How does a small protein grip a surface where oily side chains, charges and exposed backbone lie side by side? Covering the oily parts releases water, but every polar group buried with them needs a new partner. That is the problem on 50S ribosomal protein L21 from an unclassified Sphingomonas.

The target sequence, possibly a single domain: MKGVGPRLAERLNSVGVTSFAQIAALSPDEAAALDAKLGDFQGRLSRDRWIDQAGYLASGDIEGFEGTFGKL

The starting design, a 90-residue minibinder: PSEAERAIARLRELVDSLADYMFDIPPEEVKRLYARYVRTGELDPSLSPAQRLLIKRKAERAEEILRDAEGKLSPEERERVRREYMRRLQ

Co-folded model of the target and the binder:
């Protein structure tokens, strides 16, 4: 995902998030719960549009992703 | 910087960003899986369909960078650029 460096990826793994499919499937309540666990990274989920990015990446829609977020 | 050096830098950045798109795989393993695809055309069967597409797309971008530089480089410079790319994958 755009905006996910090594520190943030490590934080996501530590709270049980390891795939784009998990992020893409979050309900609004689940997204808020995840965001609350992110410490220094709170707010990034919404700001960097993680659910939208993950939806494209989990489905393999590379053209859709690149049209919205730029080339991989 | 020369055209060759610019191409090398872009390829290194491409390789260094591989893990940004596969955060559930250790960075060294991502690089190994990508390198195998680049060298052999084969993708590890354990990769998900989405991970396979991401590796393929990153490899396509690398070839675009090489092709974009091709008309601006001597044969020796093209070989050097490809050698540095492959070295980064080790």

All structures and binding effects here are computed, not measured. Each design edits the template, meaning the best design so far, and is compared with it.

## Design 1: Y21K and R61M

Does the variant with Y21K and R61M gain or lose affinity?

Result: It loses predicted affinity. In the template, binder Tyr21 rests against target Met1 and Leu72 and hydrogen-bonds to Lys2, while binder Arg61 hydrogen-bonds to the backbone of target Leu72. The variant cannot be placed reliably on the target, and neither edit can be blamed alone.

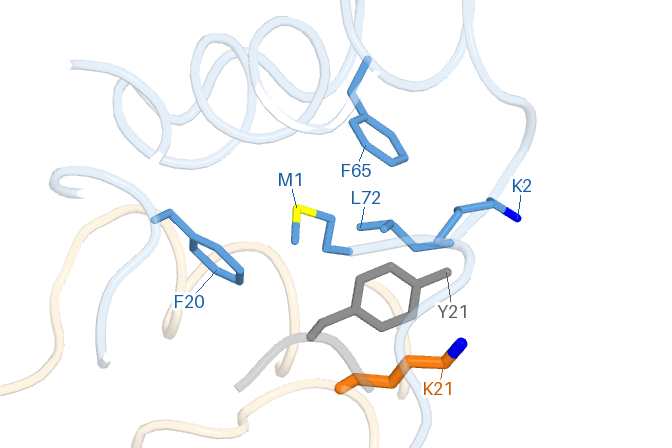
Y21K, with the old side chain gray, the new one orange, and target residues including Met1, Lys2 and Leu72 blue. In every panel, a dashed line is a polar contact in that particular model; a bond that most other predictions lack is treated as absent in the text.

## Design 2: R61H

What does R61H do to the interaction?

Result: It greatly tightens the modelled interaction, and this becomes the template. Binder Arg61, on helix 3, hydrogen-bonds to the backbone of target Leu72. Histidine instead lies against target Lys71, which gains a salt bridge with binder Glu64. A shorter, mostly neutral side chain probably suits the neighbourhood of a lysine better than another positive charge.

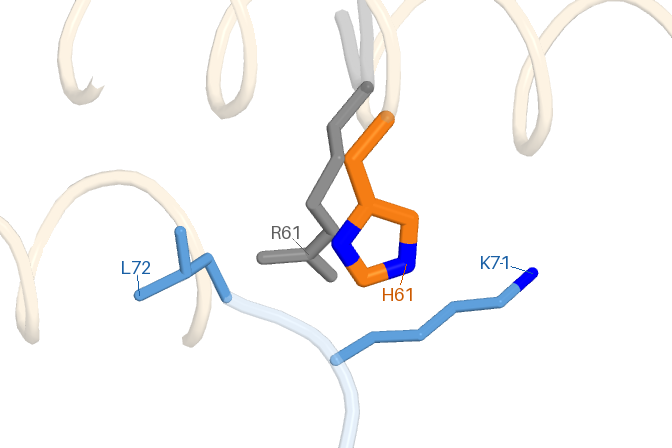
R61H beside target Lys71 and Leu72.

## Design 3: R57V

Is R57V a gain-of-affinity edit?

Result: No, predicted affinity falls sharply. Binder Arg57, on helix 3, lies against target Ile62 and Leu72 and forms a salt bridge with Glu66, despite the like charge of Lys71 nearby. With valine, no dependable binding arrangement emerges, plausibly because both reach and charge are gone.

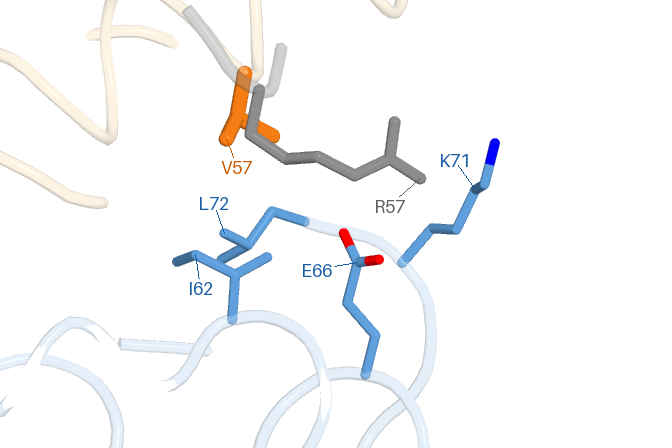
R57V among target Ile62, Glu66, Lys71 and Leu72.

## Design 4: R57E

Suppose you are considering ordering R57E. Should it bind better or worse than the template?

Result: Far worse, by prediction. Again the binder finds no well-defined position. Glutamate might attract target Lys71, but it would face target Glu66 with a like charge. Both replacements suggest that binder Arg57's salt bridge and packing outweigh any repulsion from that lysine.

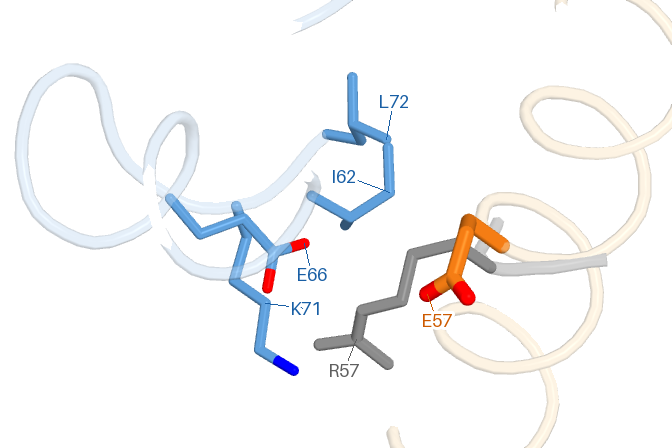
R57E among target Ile62, Glu66, Lys71 and Leu72.

## Design 5: D24Y

Is D24Y expected to enhance or reduce affinity?

Result: It is expected to reduce it. Binder Asp24, in the loop after helix 1, touches target Thr18, and tyrosine finds no further partner. Binder His61 even gains a hydrogen bond to the backbone of target Leu72, so the contacts leave the loss unexplained.

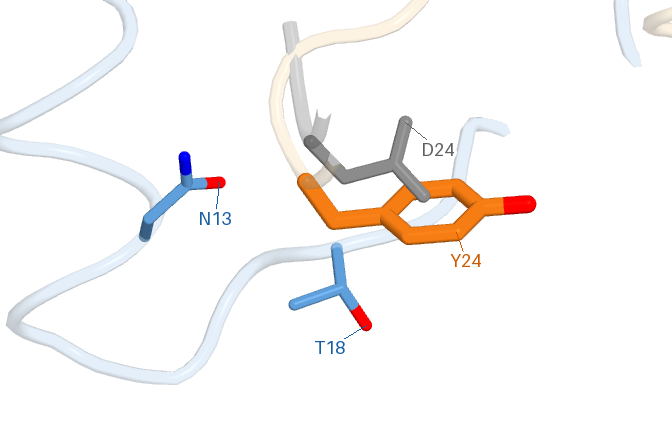
D24Y near target Asn13 and Thr18.

## Design 6: L53E

Does the L53E variant bind less well than the template?

Result: Yes, it is predicted to bind far less well. Binder Leu53, on helix 3, covers target Gly60. Glutamate only grazes target Ile62, and binder Phe23 loses contact with target Val4. Glycine offers no countercharge, so a nonpolar cover probably suits it better than a carboxylate that prefers water.

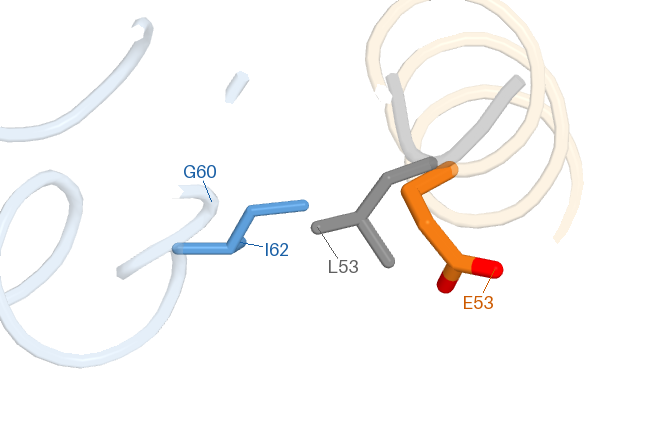
L53E near target Gly60 and Ile62.

## Design 7: A50E and H61N

Does the binder gain or lose affinity with A50E and H61N together?

Result: It gains predicted affinity, and both edits enter the template. On helix 3, binder Ala50 only brushes target Leu57, whereas glutamate reaches target Phe20 and Ala58. Binder His61 leans on target Lys71, whereas asparagine, whose amide is a good donor, hydrogen-bonds to target Glu66. These gains apparently outweigh binder Phe23 slipping off target Phe20 and Ile23, though the credit cannot be divided between the edits.

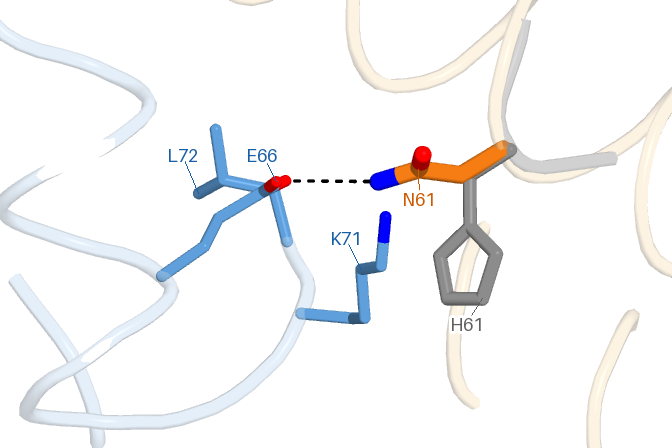
H61N beside target Glu66, Lys71 and Leu72.

## Design 8: D20G

What happens to the interaction with D20G?

Result: The computed interaction tightens, and the edit joins the template. Binder position 20, on helix 1, keeps its backbone-to-backbone hydrogen bond with target Met1 but stops touching Val4. Its neighbours shift: binder Ala19, Tyr21 and Phe23 now meet target Pro6, Phe20 and Met1, respectively. Some contacts lapse, including that of binder Glu50 with target Phe20. Removing the side chain may let this stretch settle more snugly.

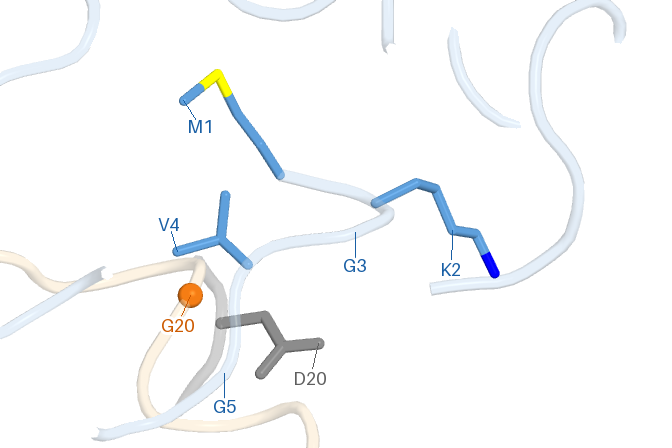
D20G beside the target stretch from Met1 to Gly5.

## Design 9: Y21I and L54I

Are Y21I and L54I a gain-of-affinity pair?

Result: No, predicted affinity drops steeply. Binder Tyr21 spans target Met1, Phe20, Leu57, Phe65 and Leu72, while isoleucine merely skims Met1 and Phe20. On helix 3, binder position 54 trades target Leu72 for Leu57. Losing a broad ring from a hydrophobic cluster is a plausible cause, but the edits are not separated.

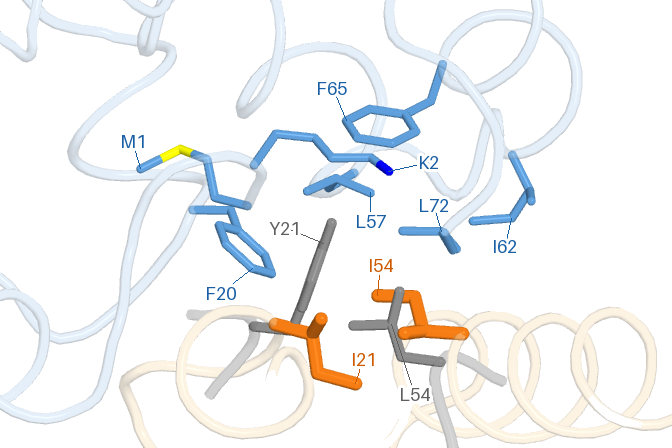
Y21I and L54I amid target residues including Met1, Phe20, Leu57 and Leu72.

## Design 10: F23A

If you ordered F23A, should you expect better or worse binding than the template's?

Result: Far worse binding is predicted. From its loop, binder Phe23 nestles among target Met1, Ala9, Leu12, Val17, Thr18, Phe20 and Ile23, with a backbone hydrogen bond to Asn13. Alanine makes only glancing contacts, and its methyl group probably leaves this largely hydrophobic pocket unfilled.

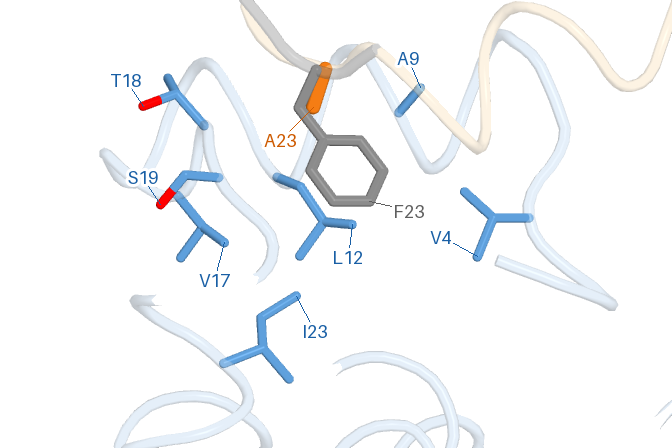
F23A amid target residues including Ala9, Leu12, Val17 and Ile23.

## Design 11: L54K

Should we expect L54K to enhance or reduce affinity?

Result: A large reduction is expected. Leucine and lysine at binder position 54 both touch target Leu72, but with lysine, binder Tyr21 loses target Phe20. A charge beside this oily cluster is probably costly to strip of water, even though the direct contact survives.

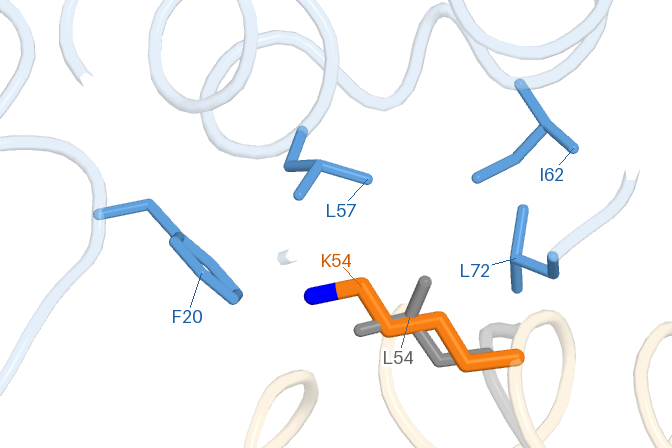
L54K near target Phe20, Leu57, Ile62 and Leu72.

## Design 12: L14F

Does L14F leave the binder holding less well than the template?

Result: Yes, modelled binding is weaker. At binder position 14, on helix 1, leucine and phenylalanine alike scarcely reach target Leu72. Binder Tyr21 loses target Phe65, so the bulkier ring may disturb nearby packing, even as binder Lys58 gains a hydrogen bond to the target's backbone.

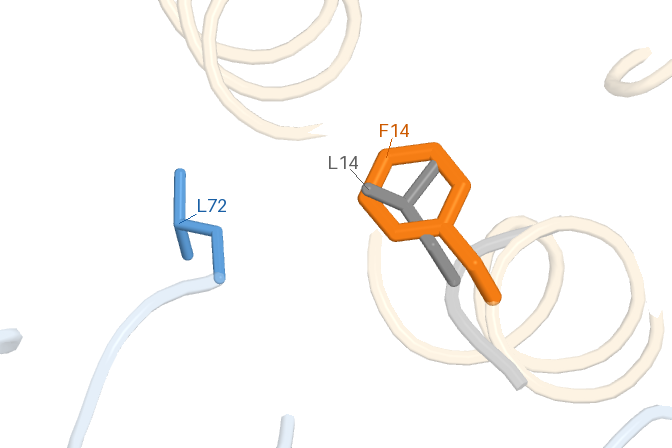
L14F near target Leu72.

## Design 13: K58V

Does the K58V variant gain or lose affinity?

Result: It is predicted to lose affinity. Binder Lys58, on helix 3, lies against target Leu72. So does valine, but binder Tyr21 parts from target Phe65. In several designs the lysine also hydrogen-bonds to the backbone of target Leu72, and valine's inability to do so may contribute.

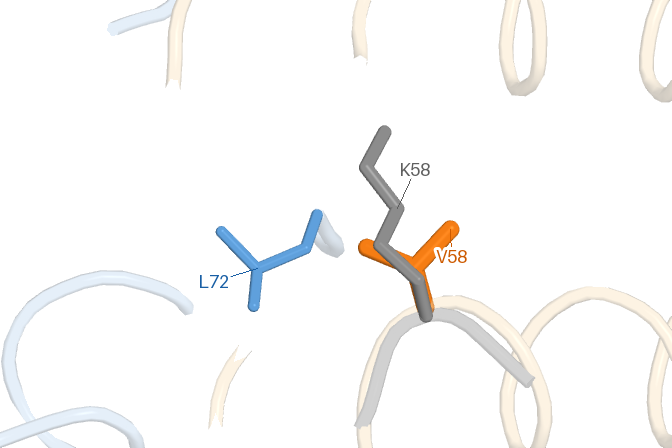
K58V beside target Leu72.

## Design 14: Y21I and F23A

What do Y21I and F23A together do to the interaction?

Result: They greatly loosen the predicted interaction. Binder Tyr21 and Phe23 cover adjoining hydrophobic patches, sharing target Met1 and Phe20. Without both rings, no convincing complex emerges. F23A is already very damaging alone, so the share due to Y21I remains uncertain.

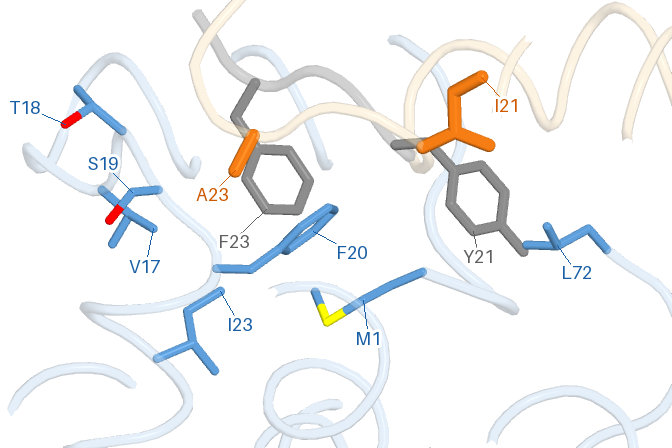
Y21I and F23A amid target residues including Met1, Phe20, Ile23 and Leu72.

## Design 15: A62F

Does A62F count as a gain-of-affinity edit?

Result: No, it reduces computed affinity. Neither alanine nor phenylalanine at binder position 62, on helix 3, keeps a lasting contact with the target, so the contacts do not explain the drop.

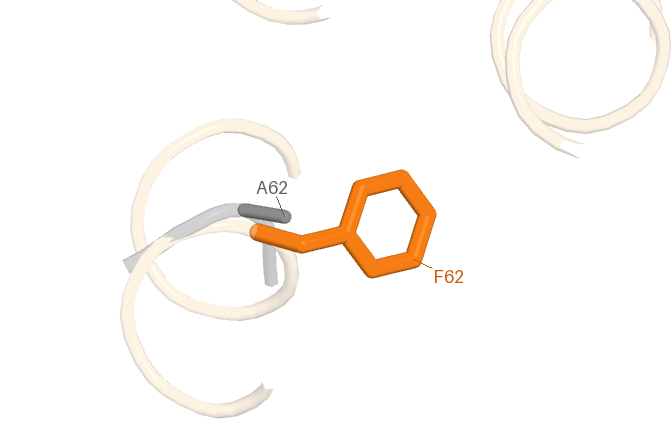
A62F, with no target residue close enough to draw.

## Design 16: L14D

You are weighing an order for L14D. Would it bind better or worse than the template?

Result: Worse; predicted binding drops. Binder Leu14's faint contact with target Leu72 disappears. Target Glu66 also loses its packing against binder Arg57 and its hydrogen bond with binder Asn61. Since both a ring and a charge fare worse here, leucine may help position the binder's helices.

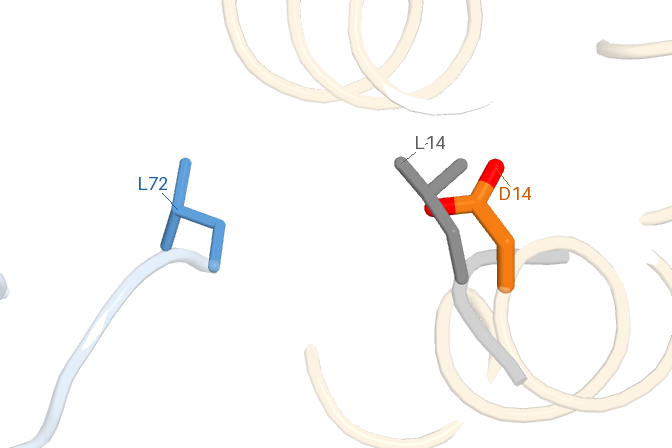
L14D near target Leu72.

## Design 17: G20F

Is G20F expected to be affinity-enhancing or affinity-reducing?

Result: It is expected to be strongly reducing. The binder's new phenylalanine keeps the backbone hydrogen bond to target Met1 and adds packing against Met1, Val4 and Gly5. However, binder Ala19, Phe23 and Pro27 lose target Pro6, Val17 and Glu10, respectively. Glycine outranks both aspartate and phenylalanine, suggesting that a side chain here props its neighbours away from the target.

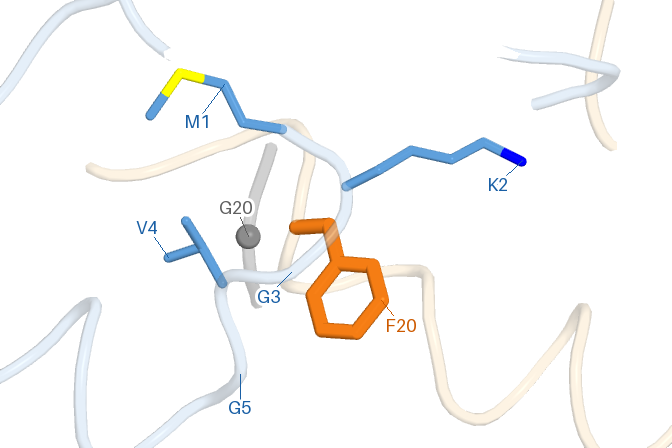
G20F beside the target stretch from Met1 to Gly5.

## What this target wants

The best overall is design 8, which differs from the start by D20G, A50E and R61N. It is predicted to bind far better than the start, with a confidently modelled interface.

Its sequence: PSEAERAIARLRELVDSLAGYMFDIPPEEVKRLYARYVRTGELDPSLSPEQRLLIKRKAENAEEILRDAEGKLSPEERERVRREYMRRLQ

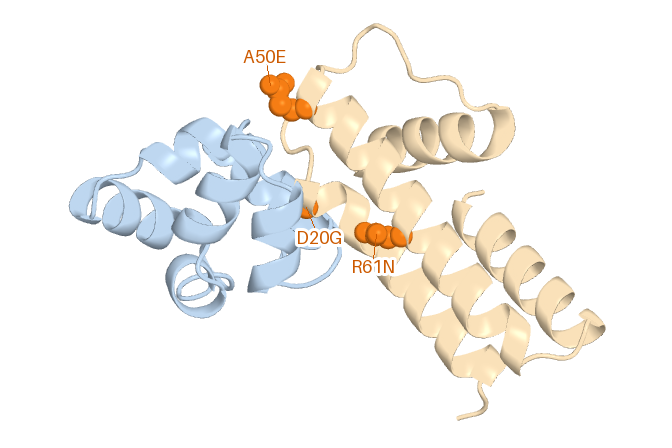
The whole final complex, with the target pale blue, the binder pale orange, and side chains that differ from the start as orange spheres.

The predictions favor an aromatic centre. Binder Phe23 fills the pocket around target Leu12, Val17 and Ile23, and binder Tyr21 covers the cluster around target Phe20, Phe65 and Leu72, although the tyrosine is only ever replaced in paired edits. Beside them, they favor glycine at binder position 20, whose backbone pairs with target Met1.

On the binder's helix 3, they favor nonpolar Leu53 and Leu54, Arg57 to pair with target Glu66, and Lys58 against target Leu72. A compact, neutral polar residue suits binder position 61, with binder Glu64 pairing with target Lys71. Binder Glu50 is supported only together with Asn61 and keeps no steady contact in the final complex.

They disfavor shrinking the binder's aromatic anchors, adding bulk at position 20, placing glutamate at 53 or lysine at 54, and removing or reversing the charge at 57. They also favor keeping binder Leu14, Asp24 and Ala62, since even residues with little or no target contact can matter to predicted binding.